Researcher: The binder covers a patch of helices and loops near the C-terminus of homocitrate synthase NifV, from Sporomusaceae. It is a minibinder of 92 residues.

The target sequence is: MGTSIRYMDQTLGEGMKKGLPAAVISLMAQELSNLPVAGMDISFAQLTEYEHALAGFRQLLRVRVSSSVQEIAAVYSRGVASVTFIYEHSSGRTITAELENALNKALQLGMKSSLAITNASVLSVEEVTTIIQQIRGAGLDSLIYCDSSSRFDPFMAFAAISEIKKRISCSLEFHGGNQFGLATANALSAIQAGAQRIGTAVAGVGTPGCAAWEEVLLSNRFLLERPVELNDGLAKRCAVILAAMEEELAVDKAVIGDNIFAHESGLHIFGIQKDPRIYEPFPPEAVGLERYLIVGRHSGTTSLQIVLQEQGIQVHSTVLQRMLKQVRQAVLTRKRPLRSAEVLELCLSGQAV

The starting binder is: GGKERKRGERLLKRMKRAAKRFKRLEKKGKLKLFPNSKKFFRKFKRLMRVLEAAIDMKNEERREKILERYLDFFEETAKKMERLLKIVERWG

The two are predicted to dock like this:
Amino acid sequence: MGTSIRYMDQTLGEGMKKGLPAAVISLMAQELSNLPVAGMDISFAQLTEYEHALAGFRQLLRVRVSSSVQEIAAVYSRGVASVTFIYEHSSGRTITAELENALNKALQLGMKSSLAITNASVLSVEEVTTIIQQIRGAGLDSLIYCDSSSRFDPFMAFAAISEIKKRISCSLEFHGGNQFGLATANALSAIQAGAQRIGTAVAGVGTPGCAAWEEVLLSNRFLLERPVELNDGLAKRCAVILAAMEEELAVDKAVIGDNIFAHESGLHIFGIQKDPRIYEPFPPEAVGLERYLIVGRHSGTTSLQIVLQEQGIQVHSTVLQRMLKQVRQAVLTRKRPLRSAEVLELCLSGQAV
Amino acid sequence: GGKERKRGERLLKRMKRAAKRFKRLEKKGKLKLFPNSKKFFRKFKRLMRVLEAAIDMKNEERREKILERYLDFFEETAKKMERLLKIVERWG
């Protein structure tokens, strides 16, 4: 692929979900606008609530809308040129005519329209194809394949995206949930399968979070050998954004000061990092590449979820946070990151080996 | 012989003990914070029945070959269930 991957930012919307003050949201938007992201995703309600804070950034916004002609007109009147329509298959009823009218209205206004299939990962390829065919001719800018329930491992992500890519003519965009710490790995697999756009957030922030923007960016450069434009301000801007969200910086994350080229993402691939000539394509079965996972003070959710998923274990977020507290304490005591096996043993027995 | 059959019988006993532990935790309401645990247990019970059927095969030579091929898989499955049980017991 000669085309750069386009990143659709989720960080701004997550900040708004936390109820951050308008001035803080404006600061975040300013810093995000200076990162190589293609747009910033928010909801219509968020656009309305933060209208003044967003005044300088409306051309970078993509706004989630209902199938309401009135909402589309309202978004357009606020100077936003890009919208996302949400398709929820769980309704048991297709609102095809209403959605078609809304898509036609957006097209009439010259807006870019994307369609997000929520929980697409619970559907077969045939079911997703059927949905796509119902809206054929709508002039979509992108189809957004969502793994909202975080069902995917990287192999499943590769397989699903490969099949969907064969069946669409617009850009394919992948958004994966991070409930089990696999969103970044799944994003990389989706890219290798032909996805051109990825939903990401700085450090993967959110509830439950998504792919870590800086980790995907750097992995594309150094592991997948894709052309990626880097700049010296990346780590500093990420630090400002995370501080604005009241997030502590992880010592082991790629977003640490002036050492961003010397430190890998939260996914350390031993051996590859020591010799760039050993770089290999990131395979769909990259679960083995996650065997040596860095669990730092702030990034442990991703690593912990991966370790538990390898055992077939899902835990409620309250349990995950309790486990994470103990993992973080072990990291502080040992003054080094823990390997996956050490994390697992801590969860099983309370003792890190 | 019965070398692999004897190993299979010991493993089936181990799996049955794990299943009893799971049912106790379920009755105590300890599983509500572990959403995939019931799905995993259904698969675990199905695999126990497969192992039991393999152990009970009458053709000794075929039984030993099948068990030799698959007992490591059943043992790993038992280990995963035991790890789940430890997690539930500690954190539930």

How do they meet?

Modeller: All structures and outcomes here are computed from models of the complex, rather than measured. The binder's loop from Leu33 to Asn36 lies along target Gly312 to His316. Its third helix covers a hydrophobic surface that includes target Ile313, Met323, Cys347 and Leu348.

Researcher: The first round changes binder Arg83 to Gln and Arg90 to Val. What happens?

Modeller: The pair is predicted to be harmful. From the third helix, Arg83 hydrogen-bonds to target Gln311 and rests on Leu348, while Arg90 hydrogen-bonds to target Gln326. Glutamine is shorter and valine's side chain cannot hydrogen-bond, so those links may suffer, but the variant has no reliable placement to confirm it. Neither mutation is kept.

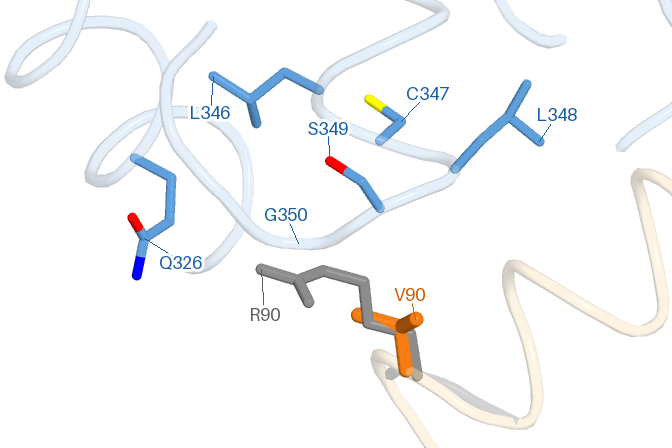
Binder Arg90 to Val is shown near target Gln326, Leu346 and Cys347, with the old side chain gray, the new one orange and target residues blue. Only one of the repeated predictions is pictured each time, with dashes for its possible hydrogen bonds; a bond that most other predictions lack is treated as absent in the text.

Researcher: What about Lys86 to Val, Arg90 to Ser and Trp91 to Leu?

Modeller: Together they are predicted to be very harmful, and the starting design stays. There, Lys86 touches target Leu348, while Trp91 spreads across target Val319, Arg322, Met323, Gln326 and Cys347 and hydrogen-bonds to the Cys347 backbone. Leucine has neither the broad ring nor its NH donor. That could matter, though Arg90 changes too and the new contacts are uncertain.

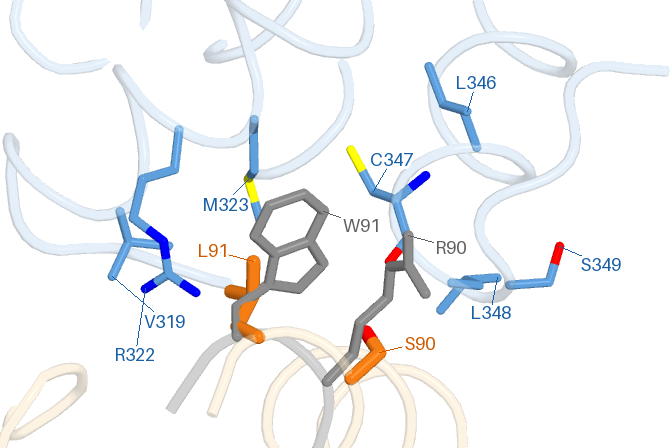
Binder Trp91 to Leu and Arg90 to Ser are overlaid on the earlier pose, near target Val319, Arg322, Met323 and Cys347.

Researcher: And Arg83 to Ile, Ile87 to Phe and Arg90 to Phe?

Modeller: This set is predicted to be strongly harmful and is dropped. Ile87 sits among target Ile313, Met323, Cys347 and Leu348, where a phenyl ring may be too bulky. Both arginines also give way to side chains that cannot hydrogen-bond. With no dependable model of the complex, either explanation is possible.

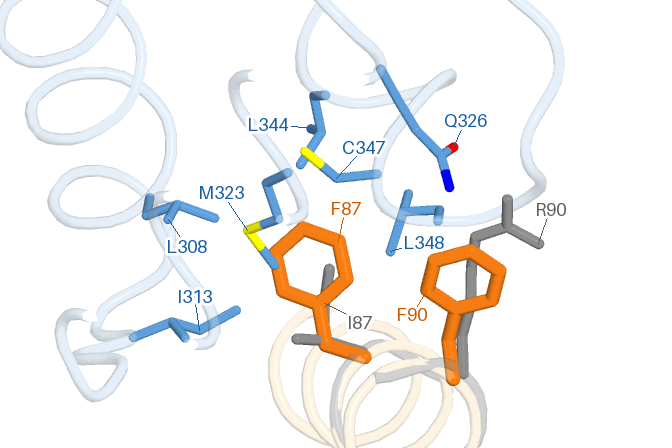
Binder Ile87 to Phe and Arg90 to Phe are overlaid on the earlier pose, near target Ile313, Met323 and Gln326.

Researcher: How do Phe34 to Leu, Asn36 to Ile and Ile87 to Val fare?

Modeller: They are predicted to be very harmful, so the start remains the best design so far. In its loop, Phe34 lies against target Val315 and Val319, and Asn36 hydrogen-bonds to the backbone of target Gly312 and Gln314. Isoleucine cannot replace those bonds, and the other mutations shrink hydrophobic side chains. Both contact regions may loosen, although the variant cannot be placed with confidence.

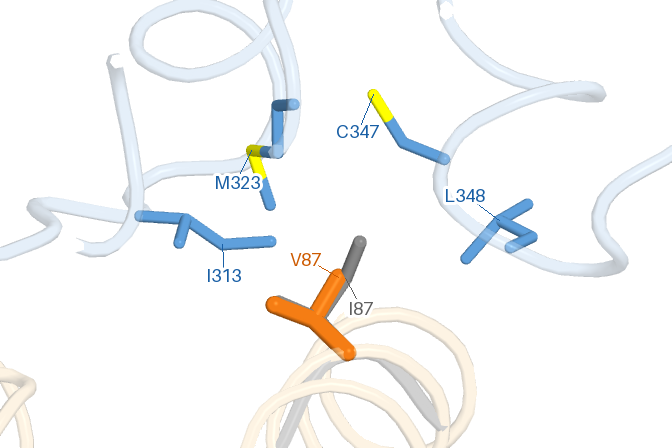
Binder Ile87 to Val is overlaid on the earlier pose, among target Ile313, Met323, Cys347 and Leu348.

Researcher: What comes of Phe73 to Arg with Ile87 to Leu?

Modeller: This round is predicted to be very helpful, and both mutations carry forward. Leu87 keeps the contacts with target Ile313, Cys347 and Leu348 but loses Met323. Binder Arg90 gains hydrogen bonds to the backbone of target Leu346 and Cys347, and binder Phe40 now meets target Gly312. Trp91 stops packing against Cys347 but keeps its hydrogen bond there.

Leucine branches farther from the backbone than isoleucine, which may let the helix settle differently. Position 73, in the same helix, has no lasting target contact before or after, but an indirect contribution cannot be excluded.

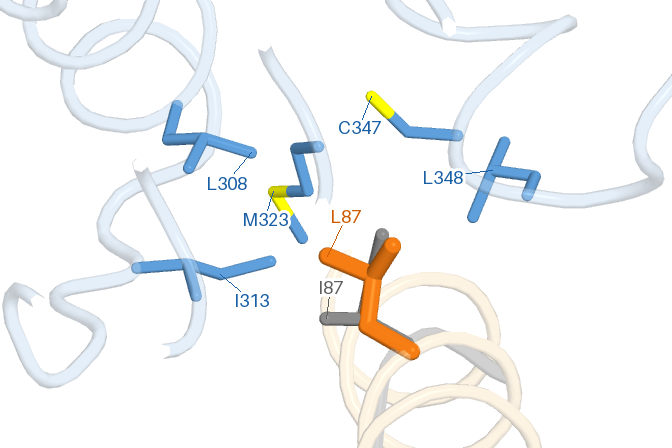
Binder Ile87 to Leu is shown with target Leu308, Ile313, Met323, Cys347 and Leu348.

Researcher: Next are Leu33 to His, Pro35 to Ser and Lys80 to Tyr.

Modeller: These are predicted to be severely harmful and are discarded. Leu33 shares a backbone hydrogen bond with target His316 and leans on it and Val319. Pro35 touches target Gln314 and Val315, and Lys80, in the third helix, touches target Gln311. A more polar, more flexible loop might fit less well, but the variant's position is unresolved and the tyrosine could share the blame.

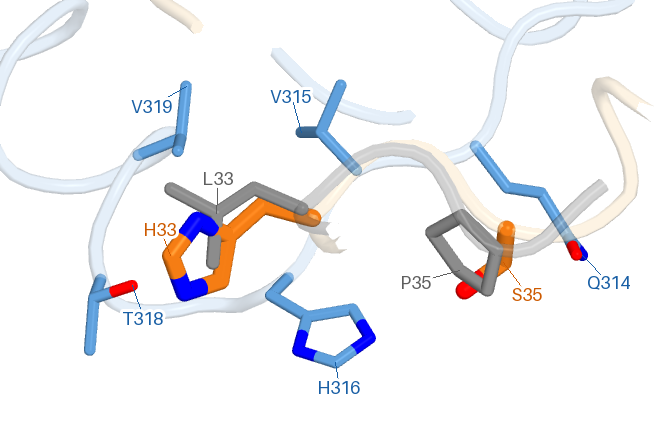
Binder Leu33 to His and Pro35 to Ser are shown beside target Gln314, Val315, His316 and Val319.

Researcher: What do Arg49 to Tyr and Tyr70 to Met do?

Modeller: They are predicted to be harmful, and neither is retained. The original residues, in the second and third helices, make no consistent target contact. In the variant the binder shifts, with Tyr49 against target Lys236 and Met70 against target Leu249. These contacts lie outside the original patch and apparently do not make up for the rearrangement.

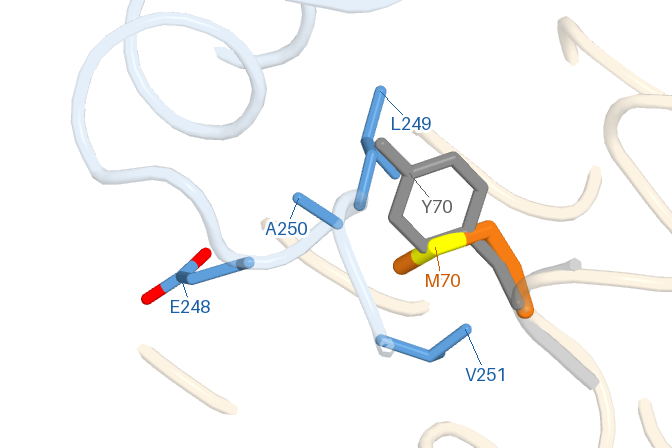
Binder Tyr70 to Met is shown near target Glu248, Leu249 and Val251, with the old binder overlaid on the new pose.

Researcher: And Phe40 to Asn with Trp91 to Ser?

Modeller: That combination is predicted to be very harmful and is set aside. Phe40, in the second helix, touches target Gly312, while Trp91 covers the target helix from Val319 to Gln326. Small polar replacements probably leave those surfaces uncovered. No trustworthy pose emerges, and the two effects cannot be separated.

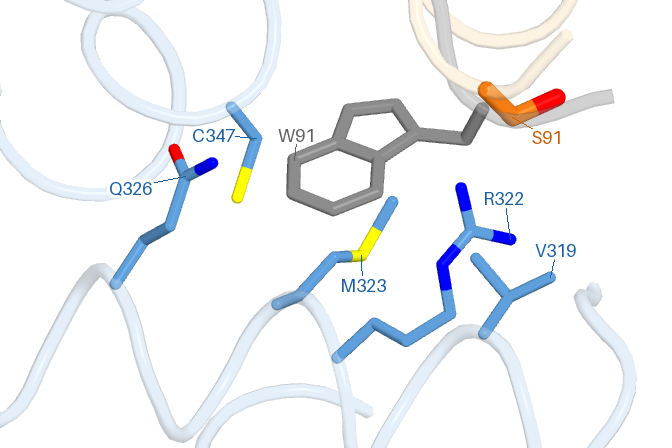
Binder Trp91 to Ser is overlaid on the earlier pose, near target Val319, Arg322, Met323 and Gln326.

Researcher: What about Arg83 to Pro, Leu84 to Val, Lys86 to Arg and Leu87 to His?

Modeller: The round is predicted to be strongly harmful, leaving the best design so far unchanged. Leu84 and Leu87 both rest on target Ile313, and Arg83, Lys86 and Leu87 surround target Leu348. Proline tends to break helices, and histidine brings polar atoms to a hydrophobic surface. Either could disturb this face, though the new contacts cannot be assigned.

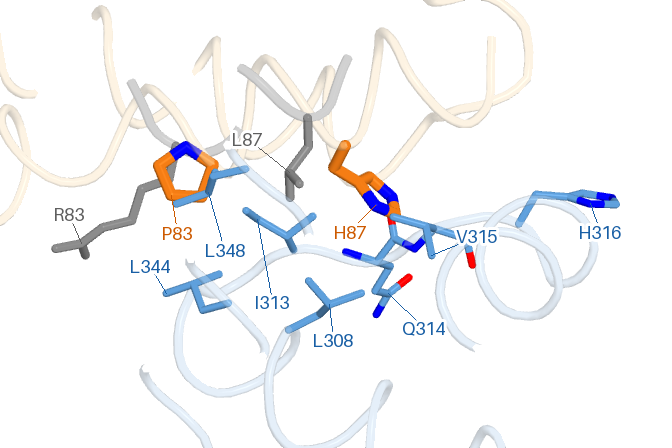
Binder Leu87 to His and Arg83 to Pro are overlaid on the earlier pose, near target Ile313, Leu344 and Leu348.

Researcher: How about Pro35 to Ile, Lys86 to Leu, Leu87 to Lys and Arg90 to Lys?

Modeller: These too are predicted to be very harmful, and none is kept. Lys87 would put a charge where leucine meets target Ile313, Cys347 and Leu348. Lys90 stays positive but lacks arginine's forked head, which suits bonding to target Gln326 and the nearby backbone at once. Pro35's fit against target Val315 and Lys86's against Leu348 may also change. All this is inference, since the variant's placement is unreliable.

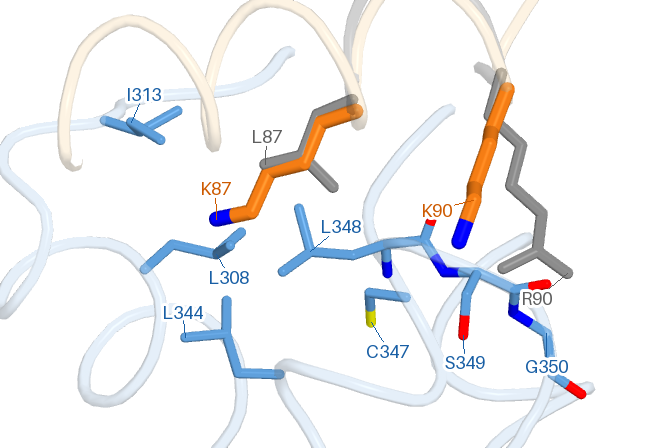
Binder Arg90 to Lys and Leu87 to Lys are overlaid on the earlier pose, near target Ile313, Cys347 and Leu348.

Researcher: Next are Phe40 to Met, Glu76 to Asp and Lys86 to Arg.

Modeller: The trio is predicted to be helpful and joins the best design so far. Flexible Met40 keeps the contact with target Gly312 and also reaches Ile313. Arg86 still lies on target Leu348 and adds a salt bridge to Glu345. Either gain could explain the result, while position 76 in the third helix has no stable target contact in either form.

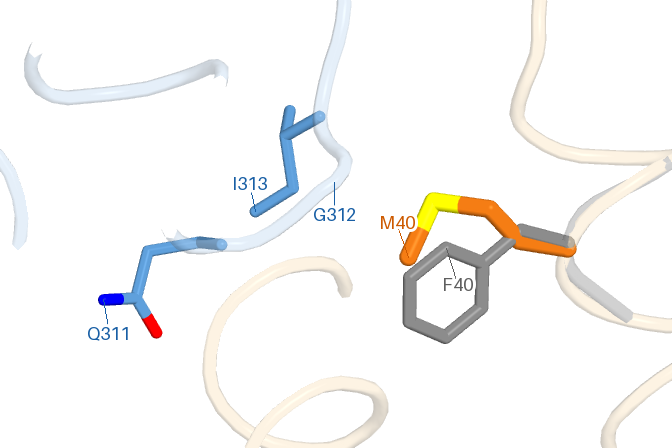
Binder Phe40 to Met is shown beside target Gln311, Gly312 and Ile313.

Researcher: What follows from Leu25 to Phe, Arg69 to Tyr, Arg83 to Asn and Gly92 to Ser?

Modeller: They are predicted to be helpful, and all are kept. Asn83 preserves the hydrogen bond to target Gln311 and the contact with Leu348, though it no longer packs against Gln311. The binder shifts, and Leu87 reaches target Met323, perhaps helped by the shorter side chain at 83. Positions 25 in the first helix, 69 in the third and 92 at the tail make no persistent target contact, so contacts do not explain any part they play.

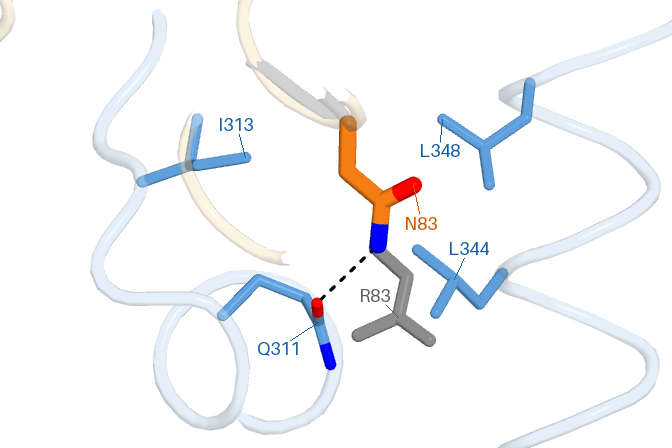
Binder Arg83 to Asn is shown near target Gln311 and Leu348, with the old binder overlaid on the new pose.

Researcher: And Asn36 to Phe, Arg62 to Lys and Asn83 to Lys?

Modeller: This set is predicted to be very harmful and is dropped. Phe36 still touches target Gln314 but loses the hydrogen bonds to the Gly312 and Gln314 backbone. The binder shifts, Met40 leaves target Gly312, and Leu87 leaves target Met323. Lys83 keeps the bond to target Gln311 and packs against it and Leu348, while position 62 in the third helix has no regular target contact. The lost loop bonds are a plausible cause, though not an isolated one.

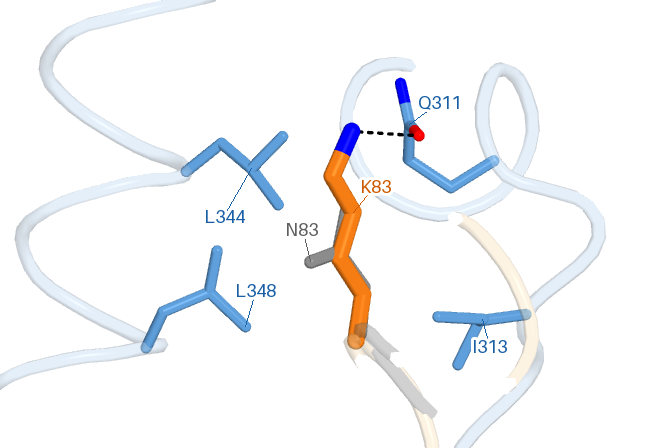
Binder Asn83 to Lys is shown with target Gln311, Ile313, Leu344 and Leu348.

Researcher: Which design is best overall?

Modeller: The one from round twelve, predicted to be far better than the start. It carries Leu25 to Phe, Phe40 to Met, Arg69 to Tyr, Phe73 to Arg, Glu76 to Asp, Arg83 to Asn, Lys86 to Arg, Ile87 to Leu and Gly92 to Ser, and its interface is modelled with confidence.

Its sequence is: GGKERKRGERLLKRMKRAAKRFKRFEKKGKLKLFPNSKKMFRKFKRLMRVLEAAIDMKNEERREKILEYYLDRFEDTAKKMENLLRLVERWS

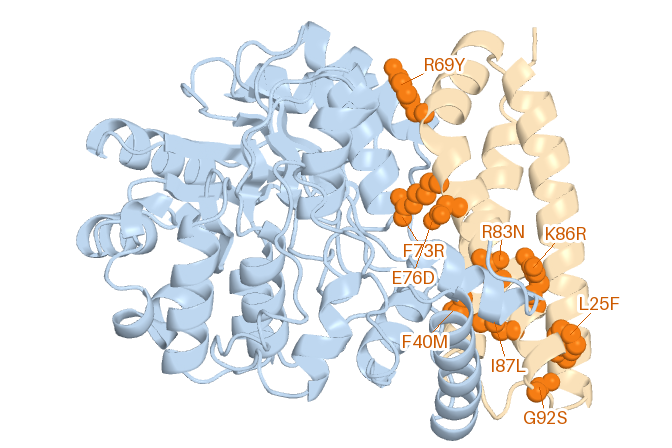
The whole final complex is shown with the target pale blue, the binder pale orange and side chains that differ from the start as orange spheres.

Researcher: So what does this target want from a binder?

Modeller: The predictions favor a hydrophobic center edged with polar bonds, though every round mixes mutations, so individual preferences are inferred. In the center, they favor binder Met40, Leu84 and Leu87 around target Ile313, and the broad ring of Trp91 over target Val319 and Met323. In the binder's loop, they favor nonpolar Leu33, Phe34 and Pro35, with Asn36 bonding to the target backbone. At the rim, they favor Asn83 for target Gln311, Arg86 for target Glu345, and Arg90 for target Gln326 and the backbone of Leu346 and Cys347.

They disfavor designs that shrink Trp91, replace Arg90, make position 36 hydrophobic, put aromatic or charged side chains at 87, or place proline in the contacting helix.